Researcher: The target is a type II toxin-antitoxin system toxin of the PemK/MazF family, from Chloroflexota. The binder is a nanobody, and residues are numbered sequentially along each chain shown, not by an antibody scheme.

Target sequence: MPSSTTYEAGDVVLVWFRFSGGKGAKKRPAVILSVDPYHRSRADTIIIALTTKMQNAYFGDYDLLDWQAAGLPSPSRSKGVIQTIERATIERVFGQLSARDMAALRDSVRLILGL

Starting nanobody: EVQLVESGGGLVQPGGSLRLSCTASGMSSDRFKMGWYRQAPGNQRELAATISSGGSIKYADSVKGRFTISRDKNTVYLQMNSLKPEDTAVYYCHLELEYNEYHGEMYWGQGTQVTVSS

The predicted pose of the binder on its target:
Amino acid sequence: MPSSTTYEAGDVVLVWFRFSGGKGAKKRPAVILSVDPYHRSRADTIIIALTTKMQNAYFGDYDLLDWQAAGLPSPSRSKGVIQTIERATIERVFGQLSARDMAALRDSVRLILGL
Amino acid sequence: EVQLVESGGGLVQPGGSLRLSCTASGMSSDRFKMGWYRQAPGNQRELAATISSGGSIKYADSVKGRFTISRDKNTVYLQMNSLKPEDTAVYYCHLELEYNEYHGEMYWGQGTQVTVSS
């Protein structure tokens, strides 16, 4: 049976991202990209960062349409910061992306990765 | 940019005392918690003590009754009494800013060596 650590692709979660080249970290929302078979085979999950900084769009960024329904407090954009983390380090779950936002996010990830 | 300036540390005999201090600057908010983590050789970094902006204090079980954390605005102090060889570690000043339930930042100092040896 699934345990209390069951996460799904599309979950909006709170995690720590470390600074590139720095001695600090930022806590911010992220979306789980990895799927159930991945989670069942190991303790990790793969996430993509969300940001509220909308002034500079980069290749592969995606502006969420249904950010409020996903449990976010303001307009949010996925950015190409993808990390593998241990699921035990997830601080909380805010909600889930809508189906249309998850589909568009997957398209953005395929584009970033050349798939 | 947040900066943490640590001082204190050194070599002391068992039963001795040391006092660490850490001053933080560059924060965009006055709502932050500070504290100390320590890392012994071959071990993972672990909490020693923290103090919130509201004055809430937490200690690791291994240091309760021997260590006292205190805070004066942006400066945190760790008074370490009755030191044991097991307290030998690098002690890292830690600061956590919590802007809201969605966003925060954390920072680490450079670390200060504490060695308890006879």

Modeller: Structures and effects alike are computed, not measured: each effect comes from comparing the interface scores that a structure prediction model gives to two designs.

Researcher: The first step concerns Tyr102, in the binder's CDR3 loop, which packs on the target's Pro29, Pro73 and Phe94. Assume Tyr102→Lys is introduced. Is binding predicted to drop?

Modeller: Yes, it is predicted to drop by a large margin, so the start remains the running best. The model no longer places the binder with confidence, so no new contacts can be read. A likely reason is that a charged, flexible chain replaces an aromatic ring on a greasy patch.

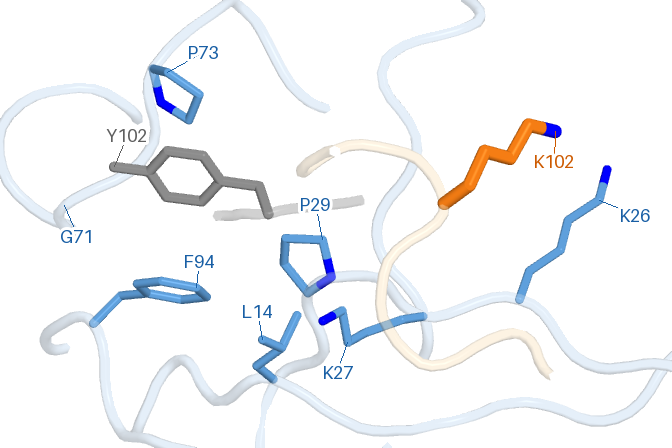
Close-up of Tyr102→Lys laid onto the earlier pose, with the old side chain gray, the new one orange and the target's Leu14, Lys26, Lys27, Pro29, Gly71, Pro73 and Phe94 blue. Each close-up shows one of several predicted models, with close polar atoms joined by dashes; the description keeps to bonds found in a majority of the models.

Researcher: Next come two CDR3 replacements together, Glu96→Met and Glu98→Asp. Glu96 packs on the target's Trp16, and Glu98 forms a salt bridge with its Lys27. How is the favourability of binding affected?

Modeller: It goes down, with a large predicted loss, and the pair is not kept. The pose is again uncertain. Asp98 keeps the negative charge on a shorter side chain, while Met96 gives its charge up, but nothing here separates the two effects.

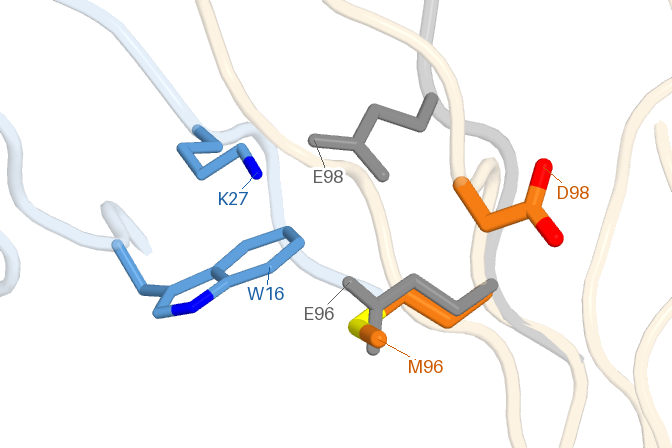
Close-up of Glu96→Met and Glu98→Asp laid onto the earlier pose, with the target's Trp16 and Lys27.

Researcher: Back to Tyr102, still on Pro29, Pro73 and Phe94. Is Tyr102→Leu likely to make the binder stickier toward the target?

Modeller: No, it is likely much less sticky according to the prediction, and Tyr102 stays. No dependable pose comes out. Leucine is hydrophobic but has no ring, so greasiness alone is probably not enough here.

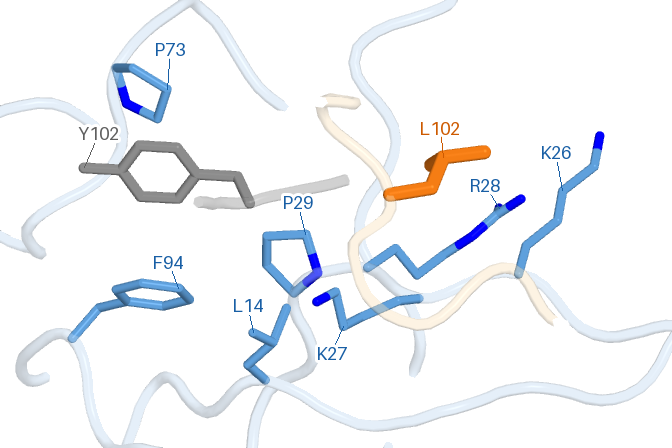
Close-up of Tyr102→Leu laid onto the earlier pose, with the target's Leu14, Lys26, Lys27, Arg28, Pro29, Pro73 and Phe94.

Researcher: Glu101, also in CDR3, forms a salt bridge with the target's Arg92. Assume Glu101→Asp is introduced, keeping the charge. Is binding predicted to drop?

Modeller: Yes, a large drop is predicted, and the start is still the running best. The model loses confidence in the pose. Perhaps the shorter acid cannot reach Arg92 as well.

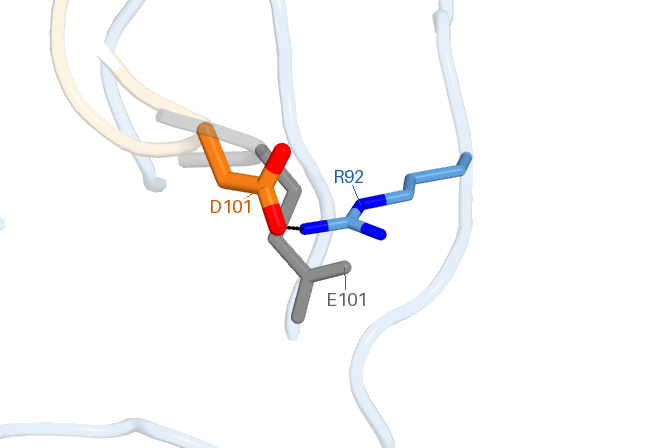
Close-up of Glu101→Asp, with the target's Arg92.

Researcher: This step combines Tyr102→Ser, His103→Gln and Tyr107→Asp, all in CDR3. Tyr102 has the contacts already described, His103 packs on the target's Arg28, and Tyr107 packs on its Phe19. What happens to the favourability of binding?

Modeller: It goes down, by a large predicted margin, and none of the three is carried forward. The binder has no reliable placement. Two aromatic rings give way to small polar or charged groups, a plausible cause, though the blame cannot be divided.

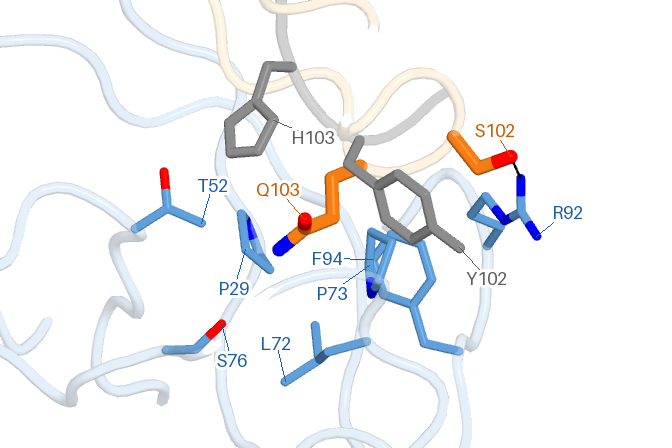
Close-up of Tyr102→Ser and His103→Gln, with the target's Pro29, Thr52, Leu72, Pro73, Ser76, Arg92 and Phe94.

Researcher: Another trio: Tyr102→Phe, Gly104→Thr and Tyr107→Ser. Gly104 pairs backbone to backbone with the target's Lys27 through a hydrogen bond, and the two tyrosines sit as before. Is the binder likely to become stickier?

Modeller: No, it is predicted to be far less sticky, and the start stands. The pose is not trustworthy, so the contacts explain little. Phe102 keeps a ring, which makes the other two replacements suspects, but no more than that.

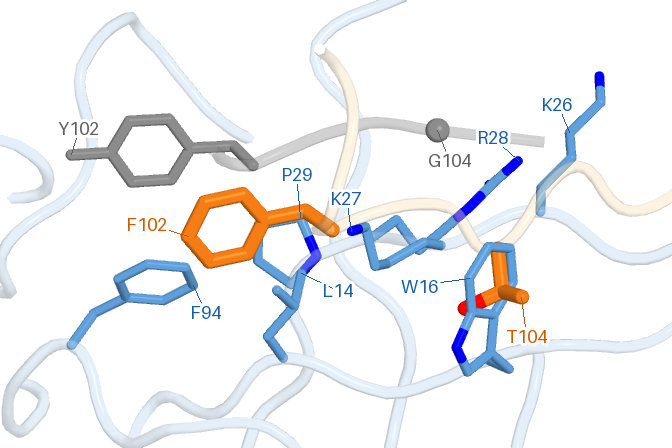
Close-up of Tyr102→Phe and Gly104→Thr laid onto the earlier pose, with the target's Leu14, Trp16, Lys26, Lys27, Arg28, Pro29 and Phe94.

Researcher: Now Glu101→Trp with Gly104→Ala. Glu101 holds its salt bridge to the target's Arg92, and Gly104 its backbone bond to Lys27. Assume both are introduced. Is binding predicted to drop?

Modeller: No, it is predicted to rise, plainly, and this pair becomes the running best. Trp101 packs on the target's Arg92 and Phe94. Ala104 keeps the backbone bond to Lys27 and also packs on Trp16 and Lys27. Added nonpolar surface may help at both places, but the pair came together, so neither earns the credit alone.

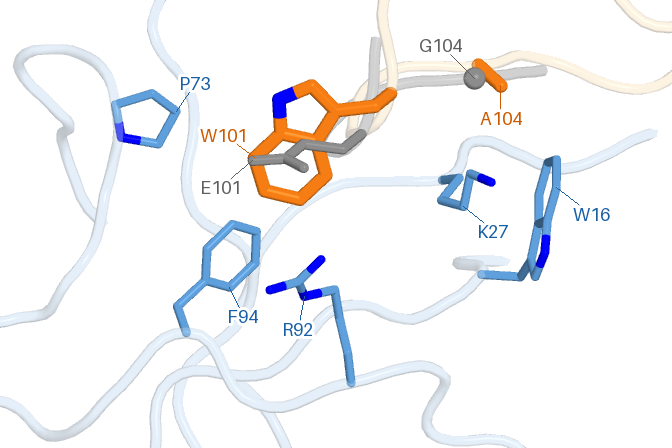
Close-up of Gly104→Ala and Glu101→Trp, with the target's Trp16, Lys27, Pro73, Arg92 and Phe94.

Researcher: In this new running best, Glu96 makes only slight contact with the target's Trp16. How does Glu96→His affect the favourability of binding?

Modeller: It goes up, a plain predicted gain from a single replacement, and His96 is carried forward. His96 now packs properly on Trp16. An aromatic ring probably suits a tryptophan better than a charged acid does.

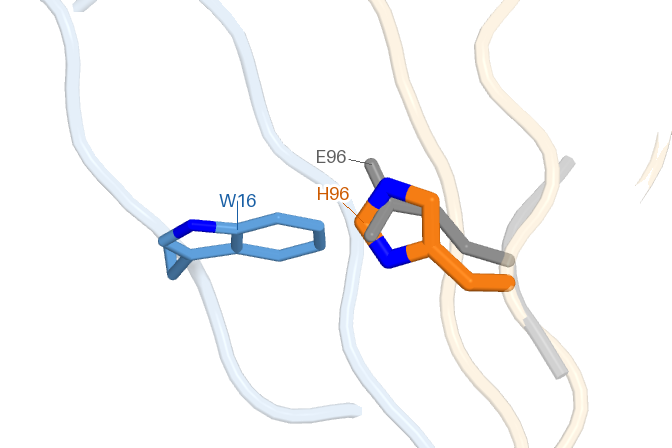
Close-up of Glu96→His, with the target's Trp16.

Researcher: His103 now makes little contact with the target, only grazing Lys27. Is His103→Leu likely to make the binder stickier?

Modeller: No, its stickiness is likely unchanged, so the running best keeps His103. Leu103 does pack on the target's Arg28, but that contact brings no predicted advantage, and the contacts do not show why.

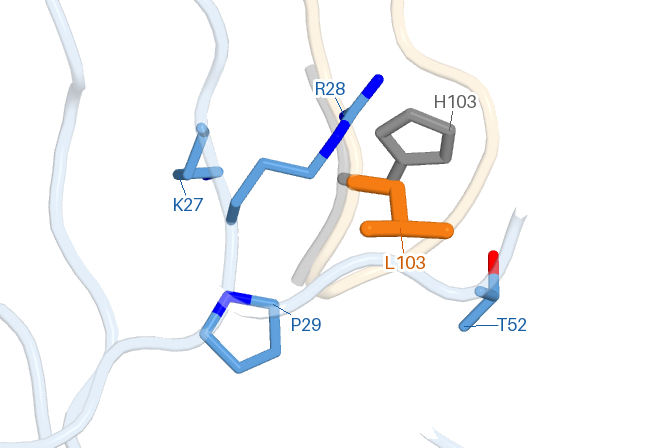
Close-up of His103→Leu, with the target's Lys27, Arg28, Pro29 and Thr52.

Researcher: Three at once: Tyr102→Phe, Ala104→Val and Tyr107→Asp. Tyr102 now reaches the target's Leu14 as well as Pro29, Pro73 and Phe94. Ala104 packs on Trp16 and Lys27 and bonds to Lys27 through its backbone, and Tyr107 sits on Phe19. Assume all three are introduced. Is binding predicted to drop?

Modeller: Yes, a large drop is predicted, and the trio is set aside. No confident placement survives. Putting a charge where Tyr107 met Phe19 is one plausible problem, and the bulkier Val104 another.

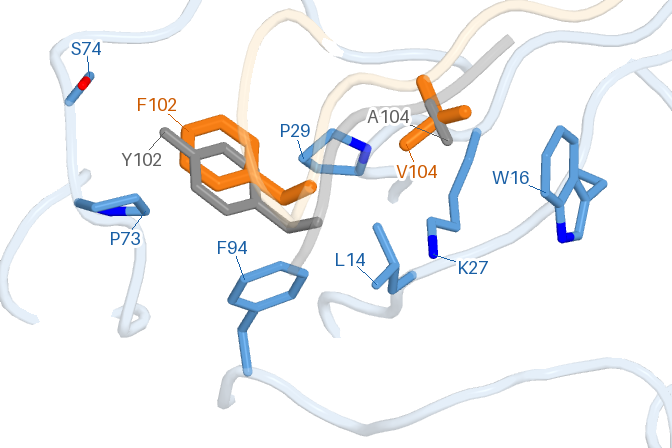
Close-up of Tyr102→Phe and Ala104→Val, with the target's Leu14, Trp16, Lys27, Pro29, Pro73, Ser74 and Phe94.

Researcher: Next, Leu97→Ile, Glu98→Asp and His103→Ile, all in CDR3. Leu97 has no steady contact with the target, while Glu98 and His103 each only graze Lys27. How is the favourability of binding affected?

Modeller: It goes up, a plain predicted gain, and all three replacements join the running best. Ile103 packs on the target's Arg28, while Ile97 and Asp98 have no steady contact. Elsewhere, Trp101 adds Pro73, and Glu105 adds packing on Phe19 and a salt bridge with Lys26. The gain may come from the loop settling differently, but it belongs to the set, not to any one member.

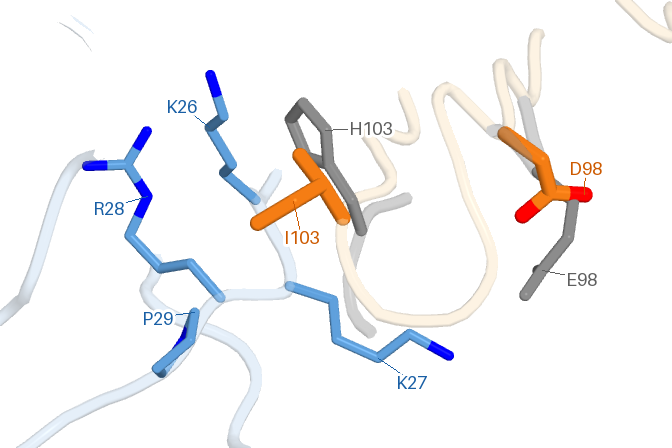
Close-up of His103→Ile and Glu98→Asp, with the target's Lys26, Lys27, Arg28 and Pro29.

Researcher: Now Trp101→Tyr, Ile103→Phe and Tyr107→Ile. Trp101 packs on the target's Pro73, Arg92 and Phe94, Ile103 on Arg28, and Tyr107 on Phe19. Is this likely to make a stickier binder?

Modeller: No, it is predicted to be much less sticky, and the running best is unchanged. The pose becomes unreliable. All three new side chains are still largely hydrophobic, so size and shape may matter, but the step cannot say at which position.

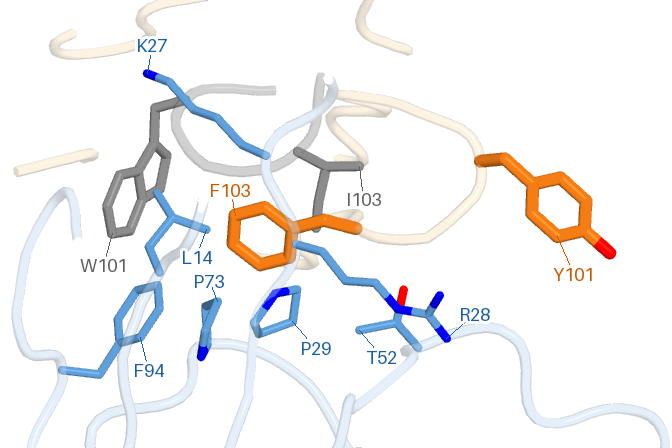
Close-up of Ile103→Phe and Trp101→Tyr, with the target's Leu14, Lys27, Arg28, Pro29, Thr52, Pro73 and Phe94.

Researcher: Assume His96→Glu, which restores the original residue, is introduced with Tyr102→Phe. His96 packs on the target's Trp16, and Tyr102 on Leu14, Pro29, Pro73 and Phe94. Is binding predicted to drop?

Modeller: Yes, a plain drop is predicted, and both originals stay. Glu96 has no steady contact with the target. Phe102 keeps Pro29, Pro73 and Phe94 but loses Leu14. Losing the ring at 96 fits the earlier gain from His96, though Phe102 may share the cost.

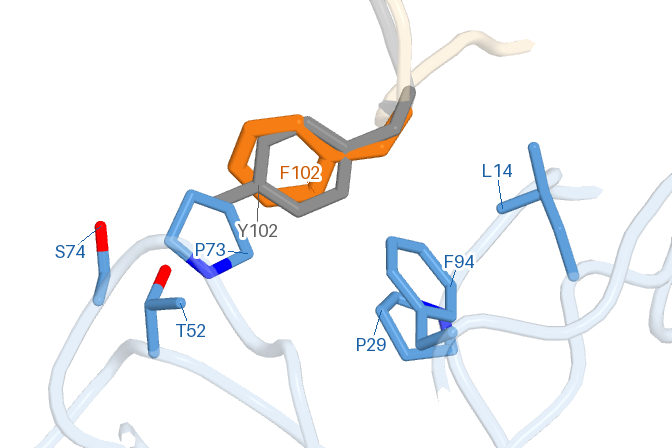
Close-up of Tyr102→Phe, with the target's Leu14, Pro29, Thr52, Pro73, Ser74 and Phe94.

Researcher: Two acids next: Tyr102→Asp and Ala104→Glu. Tyr102 covers the same four target residues, and Ala104 packs on Trp16 and Lys27 with its backbone bond to Lys27. What becomes of the favourability of binding?

Modeller: It goes down, with a large predicted loss, and neither is kept. The model offers no firm pose. Asp102 removes a ring from a hydrophobic patch, a likely contributor, but Glu104 cannot be judged separately.

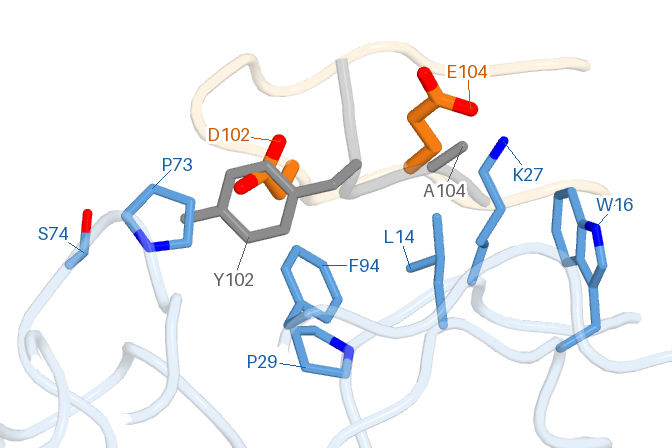
Close-up of Tyr102→Asp and Ala104→Glu laid onto the earlier pose, with the target's Leu14, Trp16, Lys27, Pro29, Pro73, Ser74 and Phe94.

Researcher: Ile103 packs on the target's Arg28, and Tyr107 on its Phe19. Are Ile103→Lys and Tyr107→Asn together likely to make the binder stickier?

Modeller: No, likely less sticky, by a plain predicted margin, so the running best holds. Lys103 hydrogen-bonds to the target's Thr52, and Asn107 only brushes Phe19, Lys23 and Gly24. The binder's Trp108 gains packing on Lys23, but Glu105 loses its salt bridge with Lys26. Another positive charge near Arg28 is probably unwelcome, though Asn107 may matter as much.

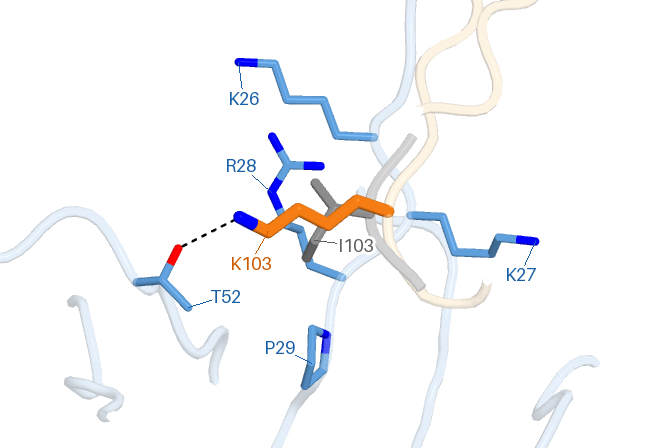
Close-up of Ile103→Lys, with the target's Lys26, Lys27, Arg28, Pro29 and Thr52.

Researcher: Tyr102 again, alone, with its contacts to Leu14, Pro29, Pro73 and Phe94. Assume Tyr102→Val is introduced. Is binding predicted to drop?

Modeller: Yes, a large drop is predicted, and Tyr102 stays. Val102 still packs on the target's Pro29 and Phe94, but Leu14 and Pro73 are lost. The side chain is probably too small to cover the patch.

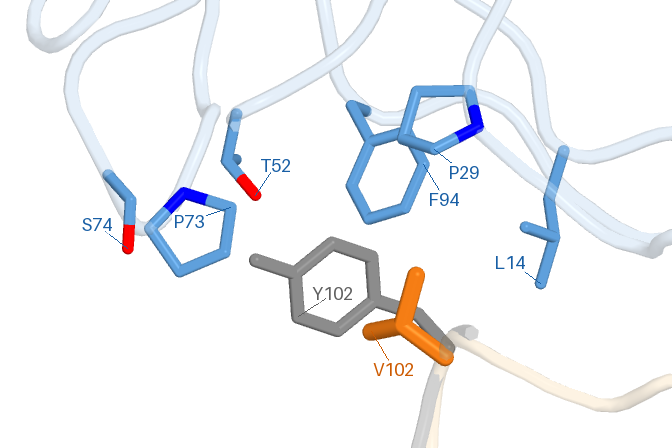
Close-up of Tyr102→Val, with the target's Leu14, Pro29, Thr52, Pro73, Ser74 and Phe94.

Researcher: With the same four contacts at stake, how does Tyr102→Glu affect the favourability of binding?

Modeller: It goes down, a plain predicted loss, and the replacement is dropped. Glu102 packs on the target's Leu14 and gains a salt bridge with Arg92. Meanwhile Trp101 loses Arg92 and Phe94, and Ile103 loses Arg28. The new charge pair apparently does not repay the lost packing.

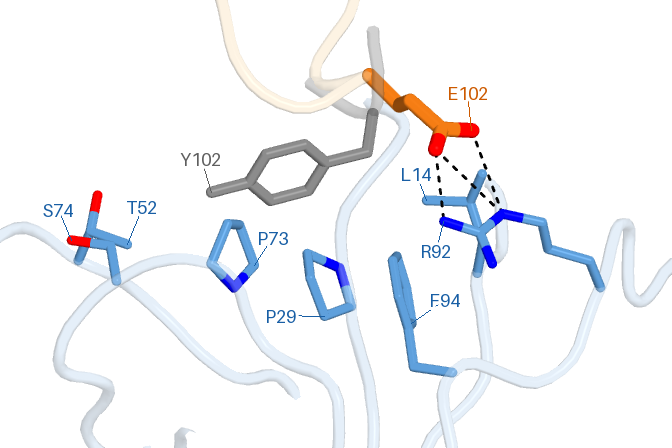
Close-up of Tyr102→Glu, with the target's Leu14, Pro29, Thr52, Pro73, Ser74, Arg92 and Phe94.

Researcher: Glu105 packs on the target's Phe19 and Lys26 and forms a salt bridge with Lys26. Is Glu105→Asp likely to make the binder stickier?

Modeller: No, its stickiness is likely unchanged, so Glu105 remains. Asp105 forms a salt bridge with the target's Arg28 instead. Ala104 gains a hydrogen bond from its backbone to Arg28 but loses its packing on Trp16. Keeping the negative charge probably lets one basic partner stand in for another.

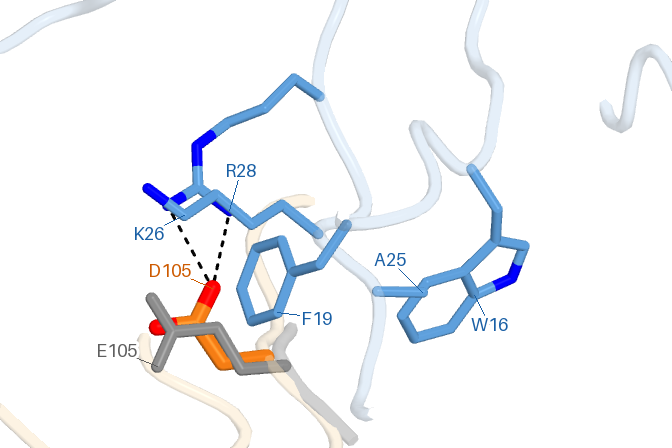
Close-up of Glu105→Asp, with the target's Trp16, Phe19, Ala25, Lys26 and Arg28.

Researcher: That closes the series. Which design is the overall best?

Modeller: It is the running best carrying His96, Ile97, Asp98, Trp101, Ile103 and Ala104. It is predicted to bind far better than the start, with a confident interface; whether it really binds is unknown.

Overall best design: EVQLVESGGGLVQPGGSLRLSCTASGMSSDRFKMGWYRQAPGNQRELAATISSGGSIKYADSVKGRFTISRDKNTVYLQMNSLKPEDTAVYYCHLHIDYNWYIAEMYWGQGTQVTVSS

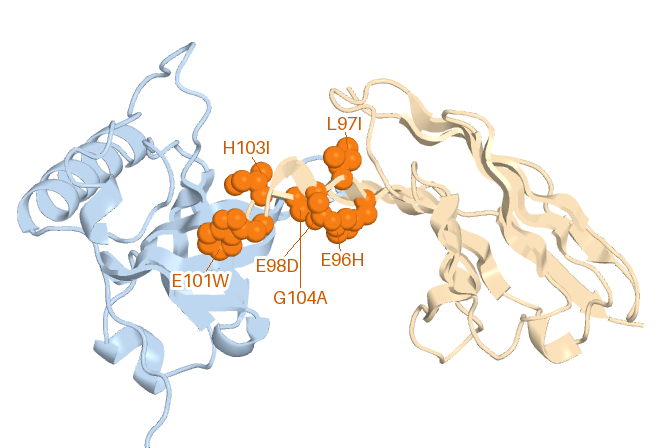
The whole final complex, with the target pale blue, the binder pale orange and the side chains that differ from the start shown as orange spheres.

Researcher: What, then, does this target want from a binder?

Modeller: The predictions favor a CDR3 loop that lays aromatic and hydrophobic side chains over the target's nonpolar patches and keeps acids for its basic residues.

Position 102 is the clearest. Tyrosine covers Leu14, Pro29, Pro73 and Phe94, and Lys, Leu, Val and Glu each lower predicted binding when tried alone. Phe appears only alongside other replacements, so its own cost is unknown.

At 96, a ring against Trp16 is favored: His helps by itself. At 101, Trp does well over Pro73, Arg92 and Phe94, though it arrives together with Ala104; shortening the original Glu to Asp is costly.

At 104, small Ala is the safe choice. Thr, Val and Glu appear only in losing sets, so the warning against bulk is tentative. Tyr107, against Phe19, also looks worth keeping, since Ser, Asp, Ile and Asn all come in losing combinations.

Position 103 tolerates a hydrophobic residue near Arg28: Leu is neutral, and Ile belongs to a winning set. Lys there is doubtful. Position 105 wants an acid, Glu or Asp, facing Lys26 or Arg28.

Above all, avoid trading the ring at 102 for a charge or a small side chain, even when a new salt bridge seems to compensate.